# Fitting a nanobody to a mixed surface on pyridoxamine 5'-phosphate oxidase

This site on pyridoxamine 5'-phosphate oxidase puts greasy side chains next to hydroxyls, amides and charged groups. The problem for a nanobody is to cover nonpolar surface without stripping water from polar atoms that then have no partner. All structures and outcomes here come from computation, so they are plausible predictions that no experiment has checked.

Target sequence: MANSTIRQADILLRECTVMQVATLDIDTGFPNIVSLTPLKSHRSLKEILFYTDRDTTTIHNVLEKPVVAVYCFNELHHSSLLLRAKAVVLTAEEALPSFTENLNSFQKSLQYDRPVIIRCNPLTVKIRYNNDIEFSKLNEI

Starting nanobody: QLQLVESGGGLVQAGGSMRLSCAASRTIGNLLVGWHRQAPGKQRELVAKILAVLTVYADSVKGRFTISRDNTKNTVYLQMNSLKVEDTAVYYCAAMNINTDEEYWGQGTQVTVSS

Predicted starting complex, target first:
Amino acid sequence: MANSTIRQADILLRECTVMQVATLDIDTGFPNIVSLTPLKSHRSLKEILFYTDRDTTTIHNVLEKPVVAVYCFNELHHSSLLLRAKAVVLTAEEALPSFTENLNSFQKSLQYDRPVIIRCNPLTVKIRYNNDIEFSKLNEI
Amino acid sequence: QLQLVESGGGLVQAGGSMRLSCAASRTIGNLLVGWHRQAPGKQRELVAKILAVLTVYADSVKGRFTISRDNTKNTVYLQMNSLKVEDTAVYYCAAMNINTDEEYWGQGTQVTVSS
Repeated sequence: MANSTIRQADILLRECTVMQVATLDIDTGFPNIVSLTPLKSHRSLKEILFYTDRDTTTIHNVLEKPVVAVYCFNELHHSSLLLRAKAVVLTAEEALPSFTENLNSFQKSLQYDRPVIIRCNPLTVKIRYNNDIEFSKLNEI
Repeated sequence: QLQLVESGGGLVQAGGSMRLSCAASRTIGNLLVGWHRQAPGKQRELVAKILAVLTVYADSVKGRFTISRDNTKNTVYLQMNSLKVEDTAVYYCAAMNINTDEEYWGQGTQVTVSS
């Protein structure tokens, strides 16, 4: 029987075309946060693939500490989703054989010099919807 | 259906400035919105686009043009500075749902830059 929190979170997640991704900078002790775009083909509570450039603070931080938080606010429903996830940096070839076919038109126009994928595997989810806050662990499946 | 209405075009001297507006009939939310232009005898080309806070510009306009949005007015703007004669074109507003690839286009507004 599906958890209603997980079902609602999946619906919210599929509507997020840009997400805020927070990483840990262990050298300074400050968090870092950027806006990243997920691949539409891999945007689920089990796995999210983010398209970005290798020469960024975000990639440096993930390589040093492979955990992230992923946040998205849905303007239409005034709702939000927060994920805590494990992360790994992959080349485009390691992530997907037909990488370029999975980019949307915005991603294609970014023309990153050293494109890489961050693969995120969420461990927990928290949603806010109708002024309620719901939480679930995801790593038991 | 989403409707897009461009405004703000017209005649301007080279070196001048102009702001185009693209008013949407409903919330633009997380849609990809942008400006394209087509000069006579040329193919339509991307000028700028915006997805949430992320922006992309054509090389020919970087540093001179700025795209922005005002969600309270469901409007996207293109601020054009240091205009050149080669910027003369019909400018089209376009929006896309990047999850479904559904596209919406405005009717266009003429921008003419005179020397």

Numbering is sequential along each chain, with no antibody scheme applied. Each round makes one mutation in the best design so far and is judged against that design.

## CDR2 and CDR1 around the target's F106

Round 1 tries L54Y in CDR2, and the variant is predicted to bind more weakly. The leucine rests against the target's V18, S35 and F106, whereas the tyrosine version has no reliably modelled binding position. A rigid ring with a hydroxyl may be too bulky or too polar for this largely greasy spot, and L54 stays.

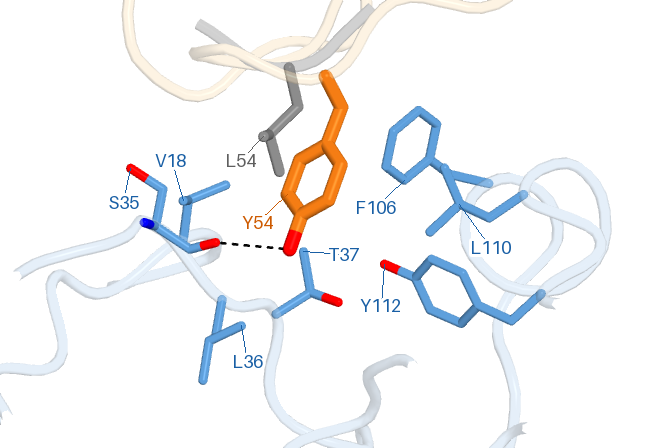
L54Y is shown with the old side chain gray, the new one orange and target residues, including V18, S35 and F106, blue. Only one of the repeated predictions is pictured each time, with dashes for its possible hydrogen bonds; the discussion ignores those that don't recur across predictions.

V56F, in round 2, also weakens predicted binding and is dropped. This CDR2 valine lies against F106 and S109 on a target helix. With phenylalanine the placement of the nanobody becomes uncertain, so crowding against the helix is only a reasonable guess.

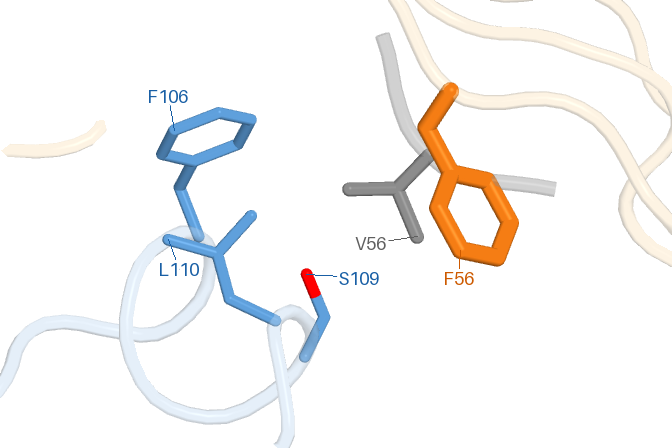
V56F beside the target's F106, S109 and L110.

In round 3, the CDR1 mutation L32Y is predicted to bind more weakly. L32 also touches the target's F106, and although tyrosine could in principle stack on that ring, no dependable arrangement emerges. The smaller, more flexible leucine probably fits more easily, and it remains.

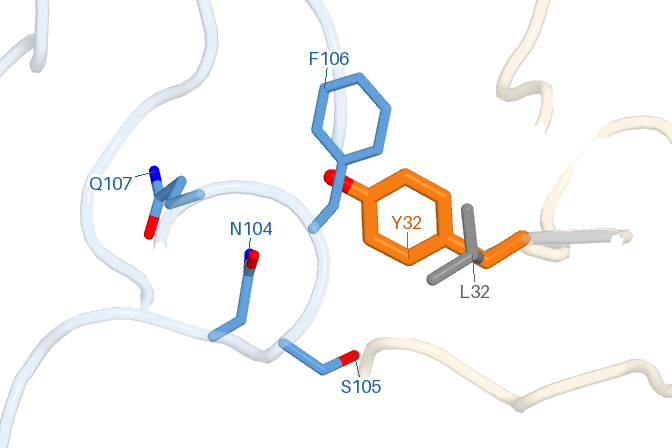
L32Y laid onto the earlier design's pose, with the target's N104, S105, F106 and Q107.

## Polar and nonpolar contacts across the binding loops

Round 4 makes D101Q in CDR3, giving a design expected to bind more weakly. The aspartate only grazes the target's K40, yet the glutamine variant cannot be placed with confidence. Opposite charges attract even without close contact, which may be why neutralizing this one costs something. D101 is retained.

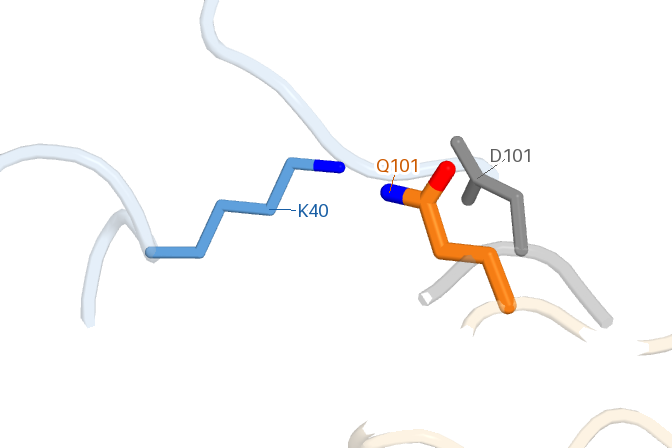
D101Q laid onto the earlier design's pose, with the target's K40.

With L54N in round 5, predicted binding is weaker. The leucine's packing against the target's V18, S35 and F106 gives way to a poorly defined complex. Since a large side chain and a small one both fare worse here, and both carry polar groups, the spot seems to prefer the medium-sized hydrocarbon, which is kept.

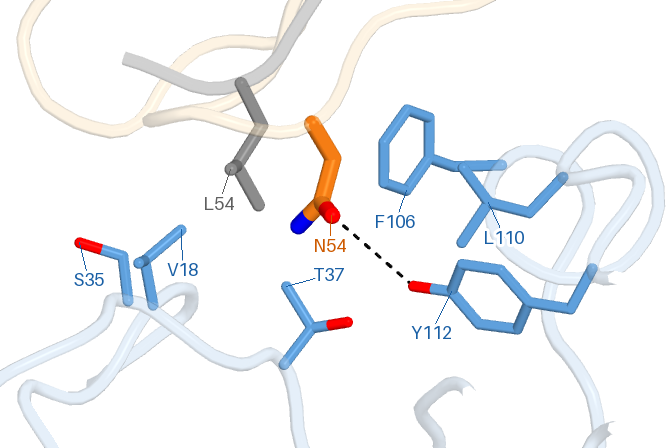
L54N among target residues including V18, S35 and F106.

Round 6, N30I in CDR1, leaves predicted binding about the same. The asparagine hydrogen-bonds to the backbone of the target's E15, while isoleucine merely brushes E15 and T17. Either that bond is worth little or the light contact makes up for it. With no gain, N30 stays.

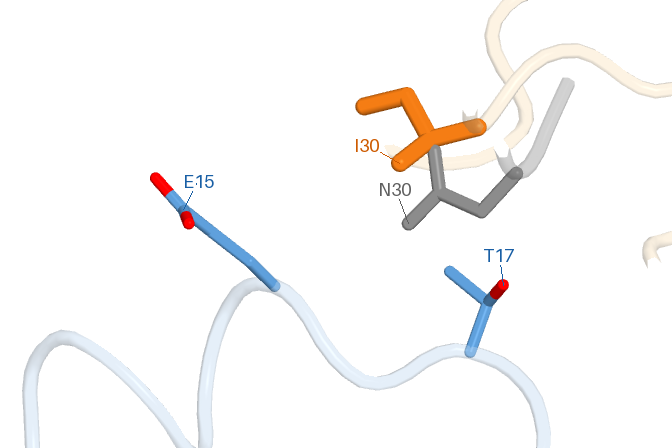
N30I next to the target's E15 and T17.

Round 7 brings I98S in CDR3, and the nanobody is predicted to bind more weakly. Isoleucine leans on the target's T17, but the serine variant finds no convincing position. Serine presumably offers too little nonpolar surface, and it is not carried forward.

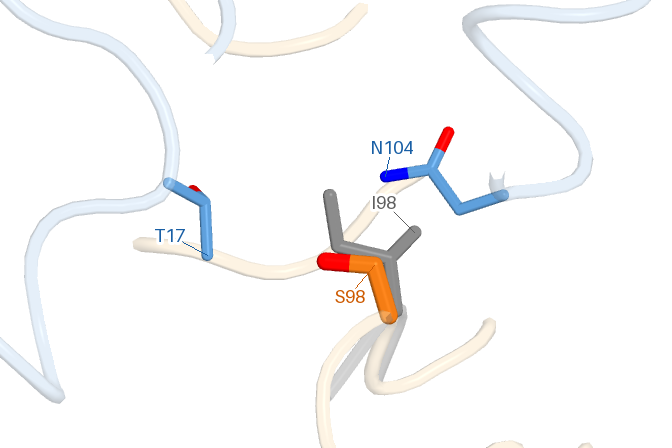
I98S with the target's T17 and N104.

N99L, next door in round 8, is likewise predicted to bind more weakly. The asparagine hydrogen-bonds to the target's R43, something a leucine side chain cannot do. That loss is a likely cause, though the variant's geometry is too uncertain to confirm it. The starting nanobody is still the best design so far.

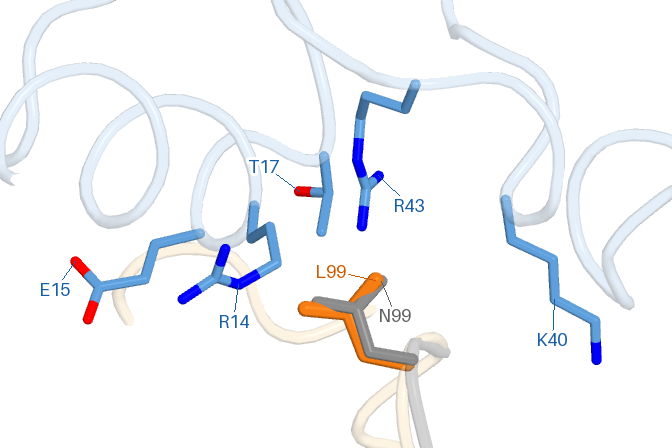
N99L near target residues including R14, K40 and R43.

## CDR1 and the target loop at E75 and L76

Round 9 introduces G29I, which is predicted to bind more tightly. Glycine hardly reaches the target's E75, whereas isoleucine packs against both E75 and L76. Elsewhere, the binder's K49 stops packing on the target's F106. The new side chain probably more than repays this by covering the target leucine and the carbon stem of the glutamate. G29I is carried forward.

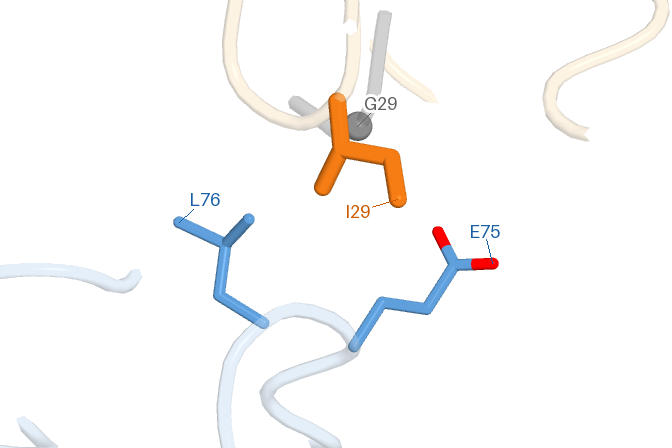
G29I beside the target's E75 and L76.

In round 10, L31Y is predicted to bind far more weakly and is discarded. L31 makes no consistent contact with the target, and the tyrosine variant yields no trustworthy complex, so contacts do not explain the result. One possibility is that the leucine supports the shape of CDR1.

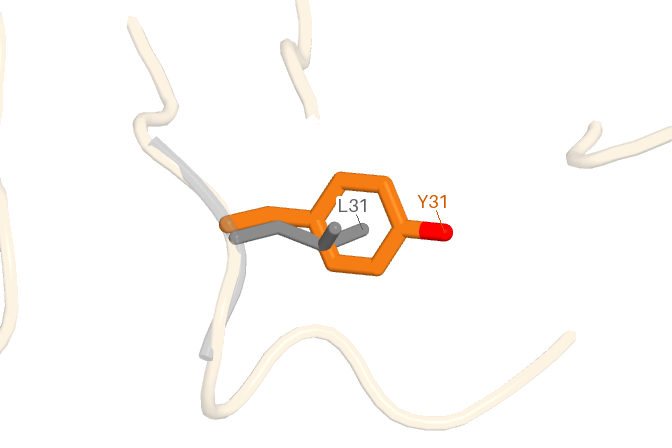
L31Y, with no target residue close enough to be drawn.

## CDR2 against the target helix

The mutation in round 11 is K49N, and the design is predicted to bind more tightly. In the best design so far, the lysine hydrogen-bonds to the target's S109 and to the backbone of S105. Asparagine gives up these bonds and settles against F106.

Over in CDR3, N99 gains a hydrogen bond to the backbone of the target's R14, and D101 forms a salt bridge with the target's K40. The shorter side chain may let the whole nanobody seat differently, a reason to look beyond the mutated residue when judging a change. K49N is kept alongside G29I.

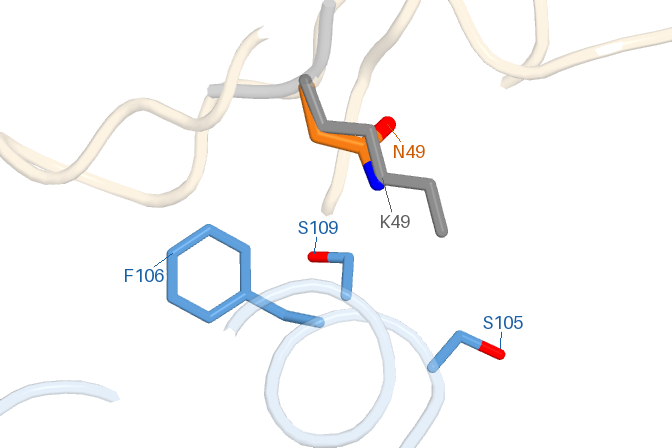
K49N with the target's S105, F106 and S109.

## CDR3 between the target's T17 and N104

Round 12 tests I98W, which is predicted to bind more weakly. At this stage the isoleucine contacts the target's T17 and N104. Tryptophan keeps both and also reaches T37, F106 and Q107, but the binder's L32 and M96 lose their packing on the target's S105. The large ring seems to gain its contacts by propping other residues away from the target, and it is not kept.

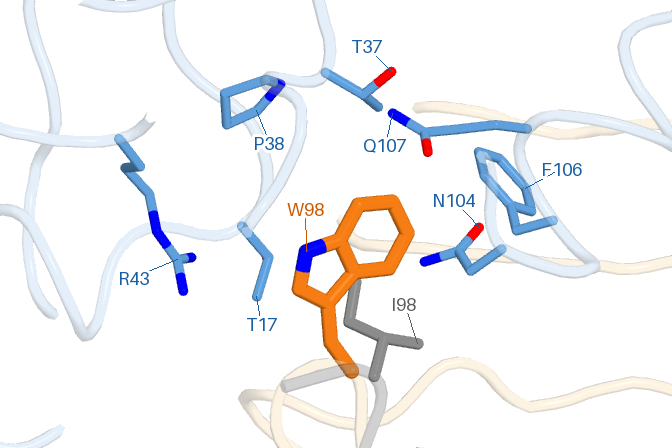
I98W among target residues including T17, T37, N104, F106 and Q107.

With I98L in round 13, the nanobody is predicted to bind far more tightly. Leucine keeps the contact with the target's N104 and lets go of T17, as does the binder's L51. The neighboring N99 loses its bond to the target's R14 backbone and gains a backbone hydrogen bond to K40.

Leucine and isoleucine are the same size, but leucine branches farther from the main chain, which may let CDR3 lie more comfortably. Together with the serine and tryptophan results, this suggests a need for moderate nonpolar bulk of a particular shape, although the contacts alone do not explain so large a gain. I98L joins the design.

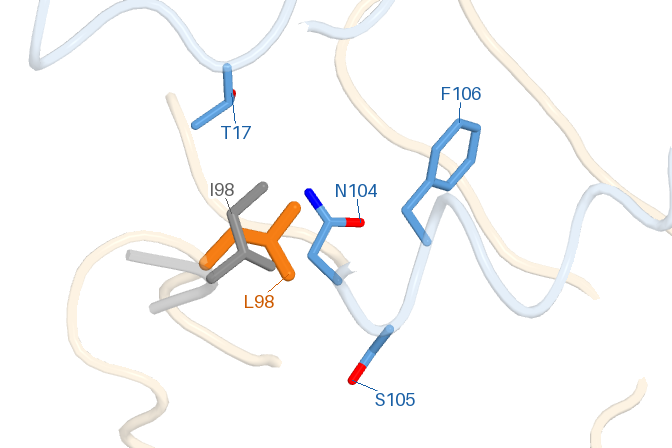
I98L near the target's T17, N104, S105 and F106.

## Charge beside the target's helix and R43

Round 14 makes V56K in CDR2, and predicted binding weakens. Valine now packs against the target's F106, S109 and L110. Lysine keeps S109 and L110 and adds a hydrogen bond to the L110 backbone, but loses F106. That bond apparently cannot offset the lost packing and a charge placed beside greasy residues. As phenylalanine also fares worse, compactness probably matters too, and V56 stays.

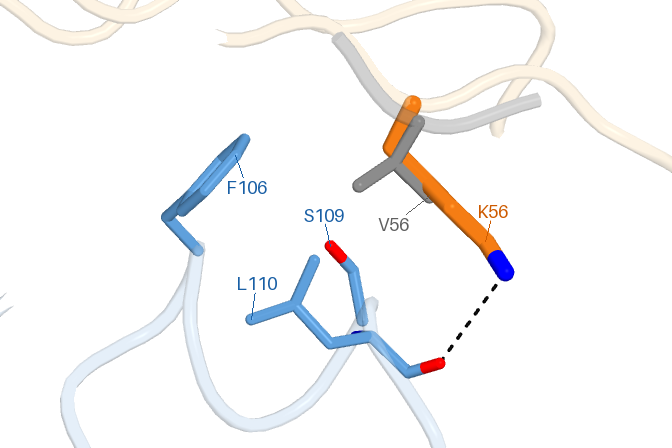
V56K beside the target's F106, S109 and L110.

N99D, in round 15, is predicted to bind more weakly. In CDR3, the asparagine has a hydrogen bond to the target's R43 and a backbone hydrogen bond to K40. Aspartate makes a salt bridge with R43, but the K40 bond disappears. The ion pair may not repay both that loss and the cost of partly dehydrating a charge, and N99 remains.

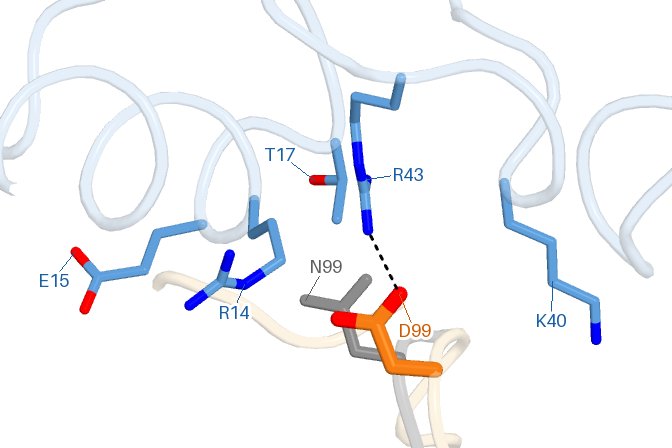
N99D near target residues including R14, K40 and R43.

## The whole interface

The best design overall carries G29I, K49N and I98L. It is predicted to bind far more tightly than the starting nanobody, and its interface is modelled with confidence.

Final sequence: QLQLVESGGGLVQAGGSMRLSCAASRTIINLLVGWHRQAPGKQRELVANILAVLTVYADSVKGRFTISRDNTKNTVYLQMNSLKVEDTAVYYCAAMNLNTDEEYWGQGTQVTVSS

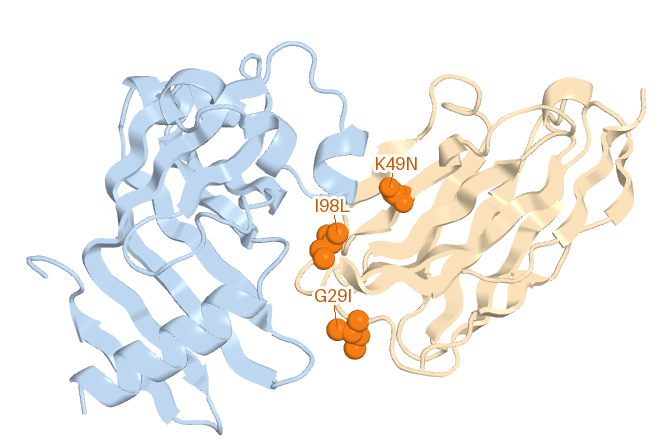
The final complex, with the target pale blue, the binder pale orange and the side chains from G29I, K49N and I98L as orange spheres.

The predictions favor a binder that covers the target's F106 and V18 with small or medium aliphatic side chains, here L32, L51, A52, L54 and V56, although L51 and A52 are not tested by mutation. At binder position 49, beside F106, they prefer a short neutral amide to lysine. They also favor isoleucine at 29 against the target's E75 and L76, and especially leucine at 98 against N104. The target's R43 and K40 are best met by a neutral asparagine at binder position 99 and a negative charge at 101.

On the same evidence, avoid aromatic rings at binder positions 31, 32, 54, 56 and 98, and polar or charged replacements at 54, 56 and 98. Be wary, too, of a new hydrogen bond, salt bridge or bulky contact that displaces an existing interaction, because the predictions favor side chains that let the loops fit this surface together.